Designing a minibinder for an iron-sulfur cluster assembly accessory protein

A phenylalanine on one strand of the target offers a binder both an aromatic ring to lean against and a backbone to hydrogen-bond with. The target is the iron-sulfur cluster assembly accessory protein from Mariprofundus, and the binder is a 65-residue minibinder. All structures and binding effects described here are inferred by computation, not observed in experiments.

Target sequence: MDRQIDIELTEAAIARVHKLVSDAGKAGLSLAVRPAGCSGLEYVMDLADAAKESDLVQSYDGFDLYVDAESYASALTGLKLDFQQDALSSAFVYHNPNQEGACGCGESFSVK

Starting binder: QIEIISAAEFRERYGDALDQLPTFVGEDKDGNRRYRFRYYDGDRSYTVRYFFDKDGNVHFREEEN

Folding the sequences together gives this model.
Amino acid sequence: MDRQIDIELTEAAIARVHKLVSDAGKAGLSLAVRPAGCSGLEYVMDLADAAKESDLVQSYDGFDLYVDAESYASALTGLKLDFQQDALSSAFVYHNPNQEGACGCGESFSVK
Amino acid sequence: QIEIISAAEFRERYGDALDQLPTFVGEDKDGNRRYRFRYYDGDRSYTVRYFFDKDGNVHFREEEN
């Protein structure tokens, strides 16, 4: 069954992921959260060959997005994933409506 | 242990790993925009957390996971 996942990748993010997946010979991008720090979460993003049993799957041109279903329900619904590049750096950027805000450490986040 | 090197040296040291999935983590209390990426060396994995100072140098720490 093809389900609509409420996660948006911007055009820049799609282009970057497509290039990375193609260059690495992988099938898609895996996305989840895991515990980090004392009581926060961190995003886990990897290139992957296939979806796990628990993954929600959304297809893009040239790759699939694999989203851990528990992570989606608890923390990732409504996420917008962007990719930003300037003269010194390039990085994926998370715009997450579930996020309570980053702490002053900048290493983890909390959800509502 | 925090290291400080130029942006060019940082890219030379981490090259391919830096081009994969670097992620913006957030802004710290001093206003530094912090980033991370992970990389694998065999069956070991490492996380590198870093930020750029105003002079274009990179402050970073590498930790095995």

That phenylalanine is target Phe92, whose backbone pairs with binder residues 22 and 24. Elsewhere, binder arginines face the target's acidic Glu42, Asp46 and Glu107. Each candidate carries substitutions in the binder and is compared with the template, the best design so far, from which it is made.

Problem 1. Pro22, in a binder loop, touches target Ala91 and shares a backbone hydrogen bond with target Phe92. What does Pro22 to Val do?

Solution. It is predicted to boost binding, and Val22 enters the template. The contacts are unchanged and do not explain the gain. Perhaps removing proline's ring lets the backbone settle more comfortably beside the target strand.

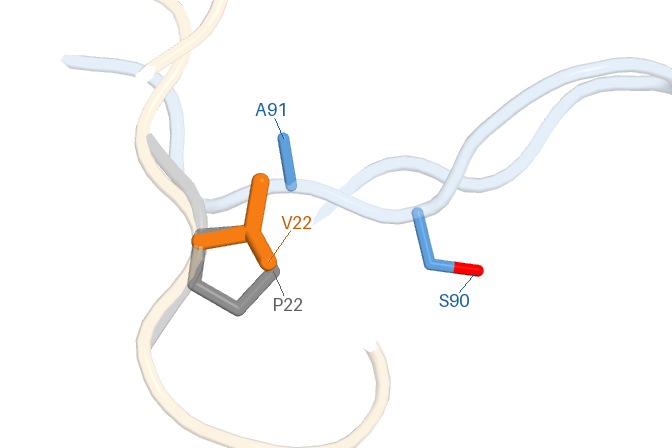
Pro22 to Val, with the old side chain gray, the new one orange, and target Ser90 and Ala91 blue. Here and below, any dashes link polar atoms that lie close in one sampled model; a bond that most other predictions lack is treated as absent in the text.

Problem 2. Gln20, in the same loop, rests against Leu20 of a target helix. How does Gln20 to Phe fare?

Solution. Predicted affinity is about the same, so the template stays. The ring reaches target Leu47 as well as Leu20, but this extra hydrophobic contact brings no evident benefit alone.

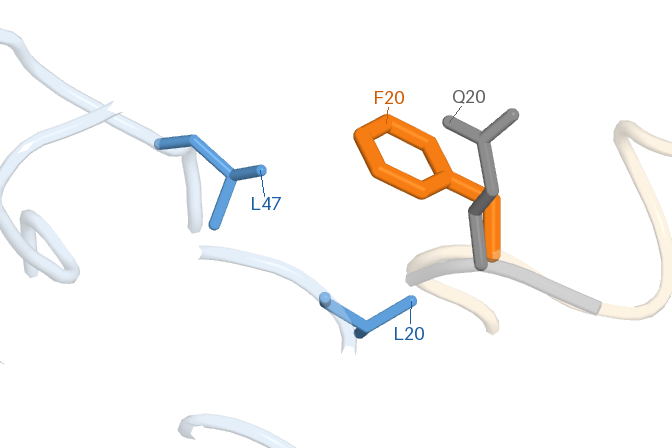
Gln20 to Phe, beside target Leu20 and Leu47.

Problem 3. Binder Val22 touches target Ala91, while Phe52, on binder strand 4, covers target Leu88 and Ser89. What follows from Val22 to Ile with Phe52 to Thr?

Solution. The candidate is predicted to bind worse and is dropped. Ile22 keeps valine's contacts, but Thr52 reaches only target Leu88. Binder Tyr50 gains a hydrogen bond to target Ser89, while binder Arg36 loses its salt bridge to target Glu42. Reduced packing and the lost charge pair may both contribute; neither substitution is isolated.

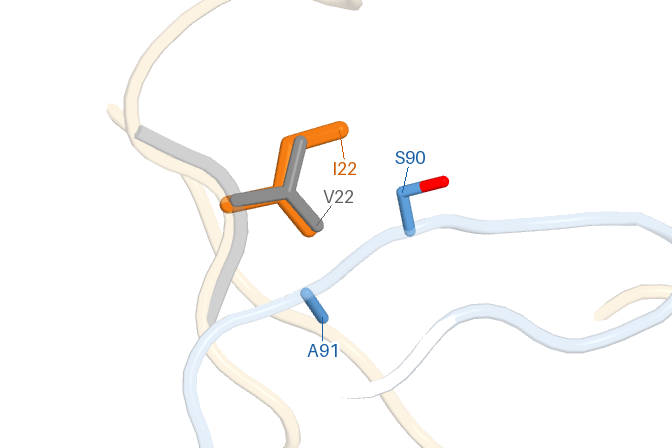
Val22 to Ile, near target Ser90 and Ala91.

Problem 4. The binder's loop residue Leu21 nestles among target Met45, Asp46, Leu47 and Phe92. What is the effect of Leu21 to Ala?

Solution. Predicted affinity is lower, and leucine stays. Alanine reaches only target Phe92. Its methyl group probably leaves this largely hydrophobic patch underfilled, and new contacts from binder Gln20 to target Arg16 and binder Arg34 to target Gly106 do not compensate.

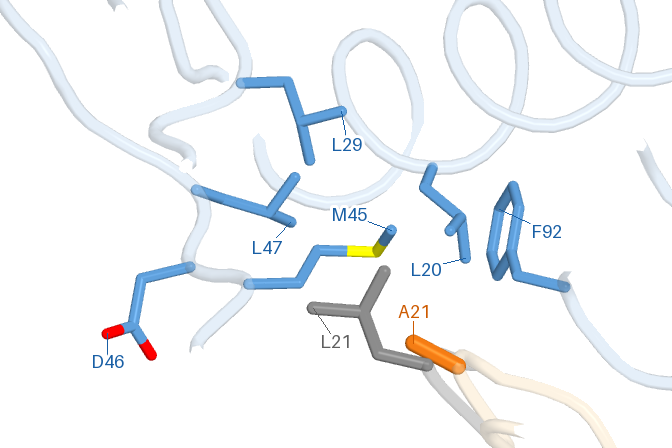
Leu21 to Ala, among target Met45, Asp46, Leu47 and Phe92.

Problem 5. Tyr35, on binder strand 3, lies against target Ser89 and Ala91. What happens when Tyr35 to Phe removes its hydroxyl?

Solution. Predicted binding hardly changes, and the template is kept. Phe35 retains the contact with target Ala91 but not Ser89, suggesting that the hydroxyl adds little.

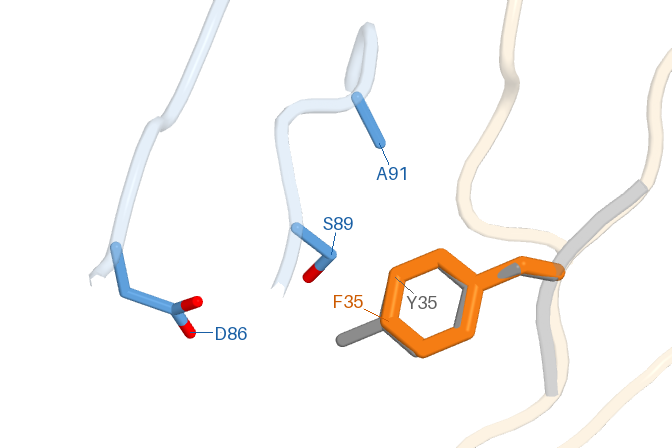
Tyr35 to Phe, with target Asp86, Ser89 and Ala91.

Problem 6. In the binder, helical Leu18 has no lasting target contact, Gln20 touches target Leu20, and Phe24 on strand 2 meets target Phe92 and Val93. How do Leu18 to Met, Gln20 to Phe and Phe24 to Tyr fare together?

Solution. They are predicted to boost binding, and all three join the template. Met18 grazes target Leu88 and Ser90, Phe20 adds target Leu47, and Tyr24 keeps the existing backbone bond and packing. Small packing gains may add up. Phe20 alone makes no clear difference, and no single substitution can be credited.

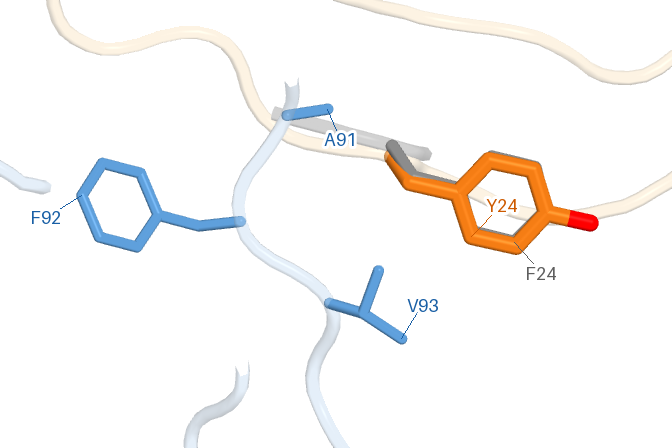
Phe24 to Tyr, alongside target Ala91, Phe92 and Val93.

Problem 7. Val25, on binder strand 2, touches target Gly106 and Glu107. Arg36, on strand 3, forms a salt bridge with target Glu42 and a hydrogen bond to the backbone of target Tyr43. What do Val25 to Ile and Arg36 to Leu do?

Solution. Predicted affinity is much lower, and neither is kept. Ile25 retains only target Glu107, and Leu36 has no stable partner. Binder Arg38 shifts its salt bridge from target Asp46 to Glu42. Disruption of this polar network is a likely cause, though the pair cannot separate the two effects.

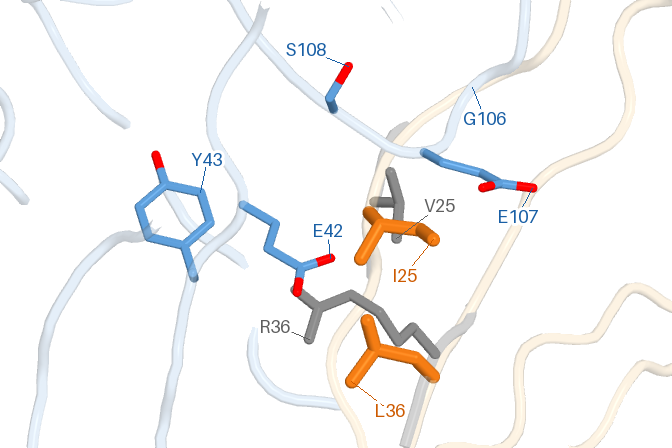
Val25 to Ile and Arg36 to Leu, with target Glu42, Tyr43, Gly106 and Glu107.

Problem 8. Thr23, on binder strand 2, leans on target Tyr94. Does Thr23 to Asp change anything?

Solution. Predicted affinity stays roughly level, and threonine remains. Asp23 touches target Phe92 and Tyr94 and hydrogen-bonds to the latter. The cost of stripping water from a carboxylate may cancel that gain.

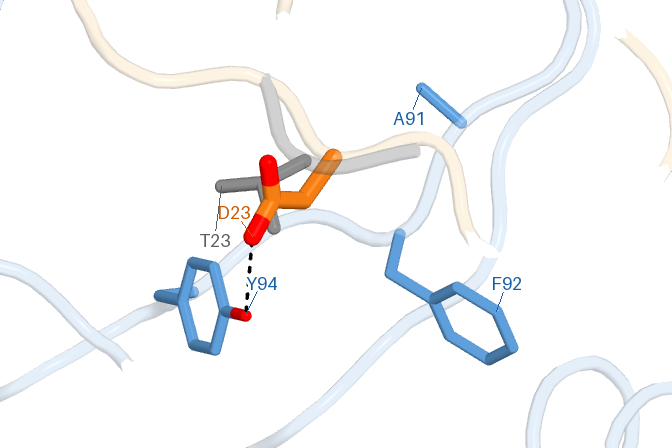
Thr23 to Asp, near target Ala91, Phe92 and Tyr94.

Problem 9. Binder Leu21 fills the patch around target Met45, Arg36 engages target Glu42 and Tyr43, and Tyr40 on strand 3 hydrogen-bonds to target Asp46. What comes of Leu21 to Ala, Arg36 to Tyr and Tyr40 to Ile?

Solution. The candidate is predicted to bind far worse and is set aside. Ala21 touches only target Phe92, Tyr36 keeps the backbone bond without the salt bridge, and Ile40 makes no persistent contact. Losing hydrophobic and polar contacts together probably explains a larger drop than that of Ala21 alone.

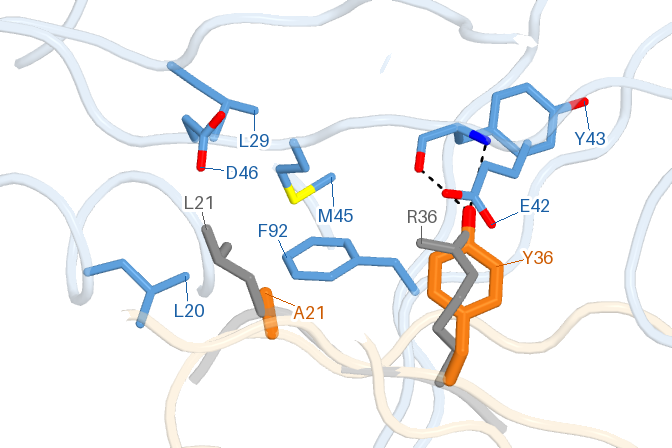
Leu21 to Ala and Arg36 to Tyr, with target Glu42, Tyr43, Met45 and Phe92.

Problem 10. Binder Phe20 touches target Leu20 and Leu47. Arg49, on strand 4, forms salt bridges with target Glu42 and Glu107 but lies near the positive target Arg34. How do Phe20 to Tyr and Arg49 to Asn fare?

Solution. They are predicted to diminish binding, so the template stands. Tyr20 loses target Leu20, Asn49 merely rests against target Glu107, and binder Tyr40 loses its bond to target Asp46. These losses, salt bridges included, plausibly outweigh any relief from charge repulsion.

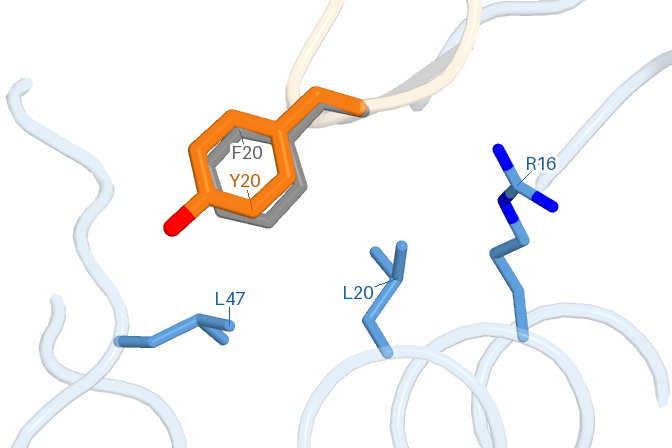
Phe20 to Tyr, beside target Arg16, Leu20 and Leu47.

Problem 11. Binder Leu21, Val22 and Tyr24 all contact target Phe92, with side chains also against target Met45, Ala91 and Val93, respectively. What results from Leu21 to Glu, Val22 to Asn and Tyr24 to His?

Solution. Predicted affinity falls sharply, and the candidate is discarded. Glu21 only brushes target Met45 and Phe92. Asn22 trades its packing for hydrogen bonds to target Ser89 and Ser90, and His24 loses target Val93. The backbone pairing survives, suggesting that this stretch also needs nonpolar side-chain contact.

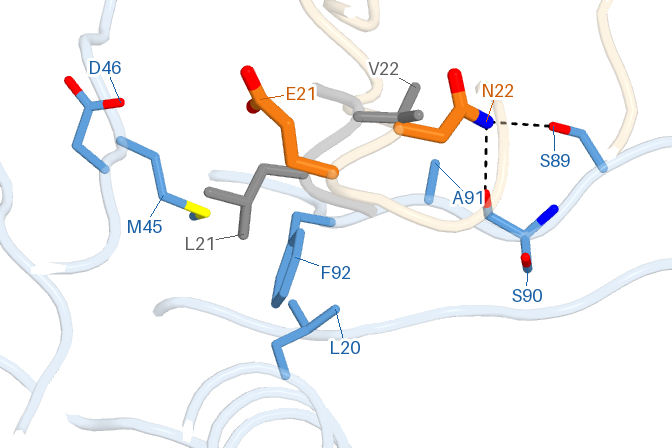
Leu21 to Glu and Val22 to Asn, with target Met45, Ser89, Ser90 and Phe92.

Problem 12. Binder Met18 skims target Leu88 and Ser90, Phe20 meets target Leu20 and Leu47, and Arg36 bonds to target Glu42 and Tyr43. What do Met18 to Ile, Phe20 to Gln and Arg36 to Leu do?

Solution. The combination is predicted to bind much worse and is not adopted. Ile18 loses touch with the target, Gln20 gives up target Leu47, and Leu36 scarcely reaches target Glu42. Binder Arg38 again loses its salt bridge to target Asp46. The resemblance to candidate 7 casts suspicion on Leu36.

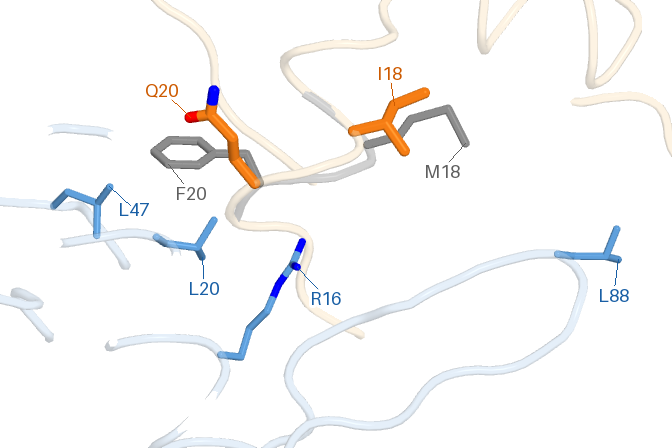
Phe20 to Gln and Met18 to Ile, near target Arg16, Leu20, Leu47 and Leu88.

Problem 13. Binder Met18 lightly contacts target Leu88, Leu21 sits between target Met45 and Phe92, and Tyr35 lies on target Ser89 and Ala91, now hydrogen-bonding to the serine. What follows from Met18 to Phe, Leu21 to Phe and Tyr35 to Asn?

Solution. Predicted affinity is far lower, and the template is unchanged. The complex cannot be modelled reliably, so no contacts explain the result. Crowding at binder position 21 and loss of the ring at 35 are only possibilities.

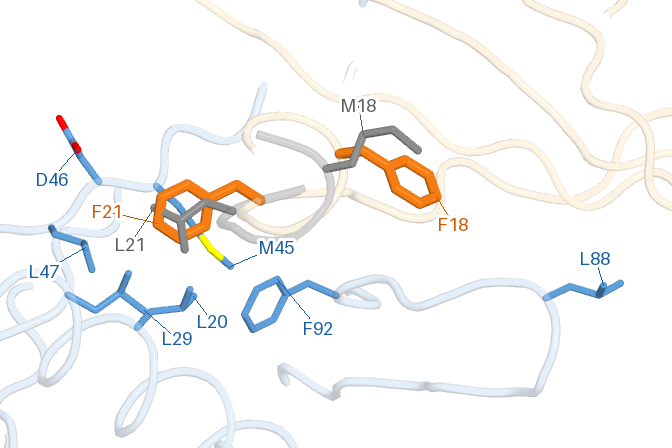
Leu21 to Phe and Met18 to Phe, with target Met45, Leu47, Leu88 and Phe92.

Problem 14. Asp16, in the binder helix, has no regular target partner, while Tyr35 contacts target Ser89 and Ala91. How does Asp16 to Glu with Tyr35 to Phe fare?

Solution. Predicted binding is essentially unchanged, and neither is carried forward. Glu16 also finds no partner. Phe35 keeps the packing without the hydrogen bond to target Ser89, again suggesting a dispensable hydroxyl.

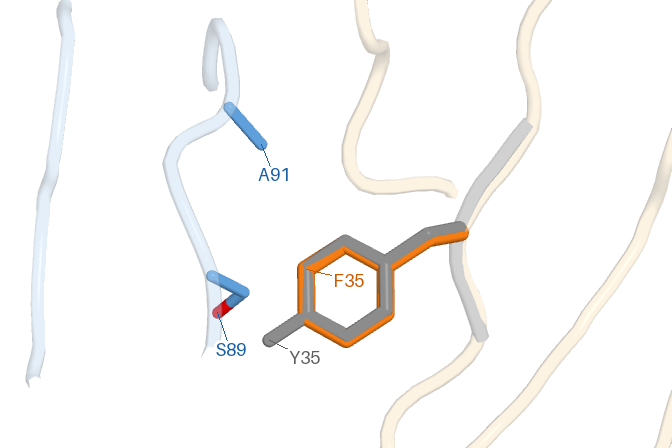
Tyr35 to Phe, beside target Ser89 and Ala91.

Problem 15. Binder Arg36 pairs with target Glu42 and bonds to the backbone of target Tyr43. What does Arg36 to Leu do by itself?

Solution. It is predicted to diminish binding greatly, so arginine stays. Leu36 makes no lasting contact, and binder Arg38 loses its salt bridge to target Asp46. New contacts from binder Thr23 to target Phe92 and binder Lys29 to target Gly104 do not make up for it. This substitution could account for candidates 7 and 12, probably because leucine's side chain offers neither charge nor hydrogen-bond donors.

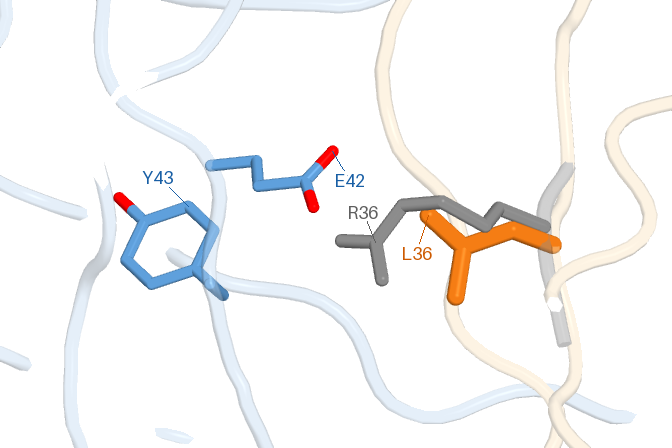
Arg36 to Leu, with target Glu42 and Tyr43.

Problem 16. Neither Asp16 in the binder helix nor Gly56 on strand 5 consistently touches the target. What comes of Asp16 to Glu with Gly56 to Leu?

Solution. Predicted affinity is higher, and both enter the template. Glu16 still has no partner, whereas Leu56 settles against target Leu88. This hydrophobic contact is the likelier cause, since Glu16 brings no evident gain in candidate 14, although Leu56 is not tested alone.

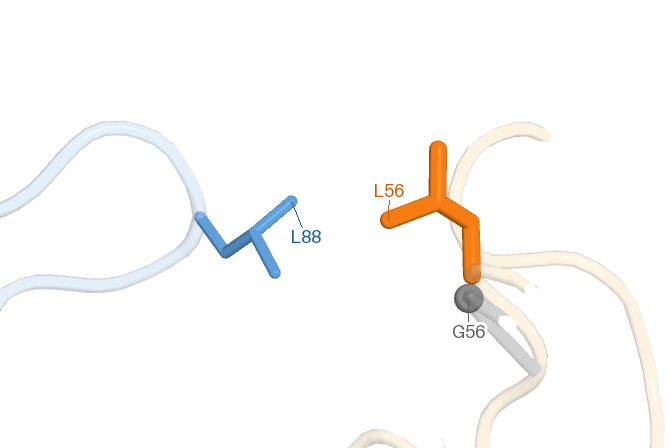
Gly56 to Leu, next to target Leu88.

Problem 17. Binder Tyr35 contacts target Ser89 and Ala91. Arg38, on the same strand, forms a salt bridge with target Asp46 and bonds to the backbone of target Met45, close to the like-charged target Arg34. What do Tyr35 to Ser and Arg38 to Tyr do?

Solution. The candidate is predicted to bind far worse and is dropped. Ser35 loses contact, and Tyr38 only grazes target Met45. Binder Arg36 also lets go of target Glu42, and binder Leu21 of target Phe92. The disturbance appears to spread across the interface, with each substitution's share unknown.

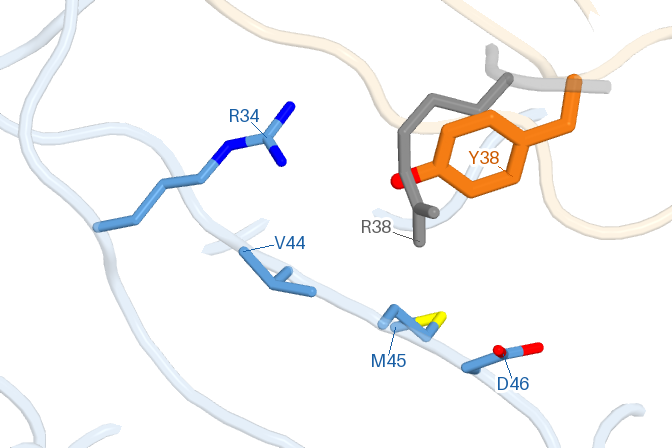
Arg38 to Tyr, among target Arg34, Val44, Met45 and Asp46.

Problem 18. Binder Phe20 touches target Leu20 and Leu47, Val22 meets target Ala91 and Phe92, and Arg36 engages target Glu42 and Tyr43. How do Phe20 to Gln, Val22 to Pro and Arg36 to Leu fare?

Solution. Predicted affinity is much lower, and none is kept. Gln20 just brushes target Leu20, Pro22 adds target Ser90, and Leu36 has no stable contact. Binder Arg38 loses its bond to the target Met45 backbone. Leu36 could explain a drop this large, which obscures the other two effects.

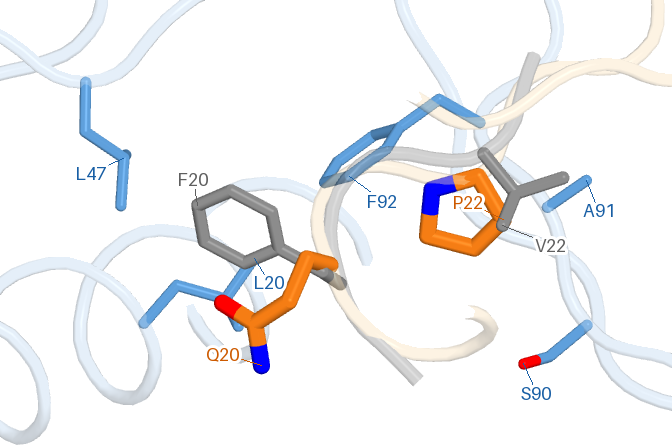
Val22 to Pro and Phe20 to Gln, with target Leu20, Leu47, Ser90, Ala91 and Phe92.

Problem 19. Binder Val22 rests on target Ala91 and pairs with the backbone of target Phe92. What does Val22 to Pro do alone in this template?

Solution. It is predicted to diminish binding sharply, and valine remains. Proline keeps both interactions and even adds target Ser90, so contacts do not explain the loss. As in candidate 1, its constrained backbone may suit this position poorly.

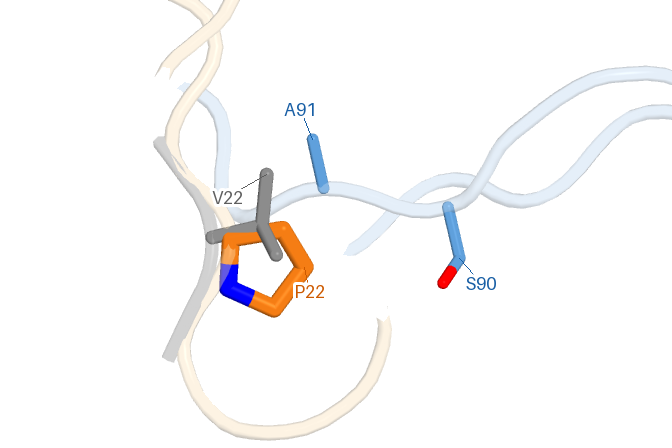
Val22 to Pro, near target Ser90 and Ala91.

The best design overall is candidate 16: QIEIISAAEFRERYGEAMDFLVTYVGEDKDGNRRYRFRYYDGDRSYTVRYFFDKDLNVHFREEEN

It carries Asp16 to Glu, Leu18 to Met, Gln20 to Phe, Pro22 to Val, Phe24 to Tyr and Gly56 to Leu. It is predicted to bind far better than the starting binder, and its interface is modelled with confidence.

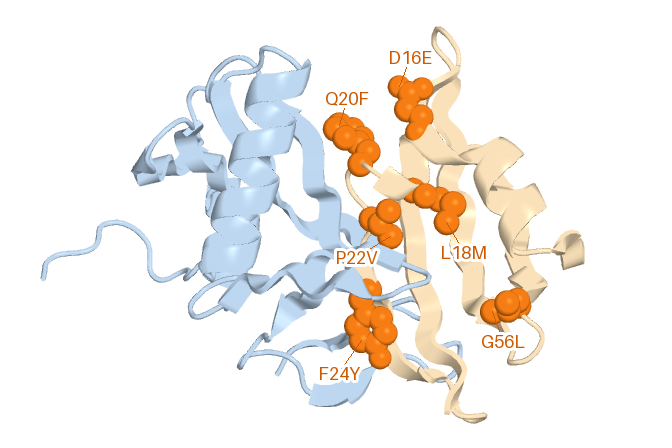
The final complex, with the target pale blue, the binder pale orange, and side chains that differ from the start as orange spheres.

The predictions favor a binder that pairs its backbone with target Phe92 and surrounds that pairing with nonpolar contact. That means leucine at binder position 21, valine at 22 and, less certainly, aromatic rings at 20 and 24. At binder position 35, tyrosine and phenylalanine serve about equally. Covering target Leu88 with binder Phe52 and Leu56 also appears useful, though the evidence comes from combined substitutions.

Opposite the target's acidic residues, the predictions favor arginine. The case is clearest for binder Arg36 at target Glu42, while combined substitutions support Arg38 at target Asp46 and Arg49 at target Glu42 and Glu107. In the binder, they disfavor leucine at 36, proline at 22, alanine at 21, and making positions 21, 22 and 24 polar together. An added contact, such as the hydrogen bond from binder Asp23, is not by itself enough to raise predicted affinity.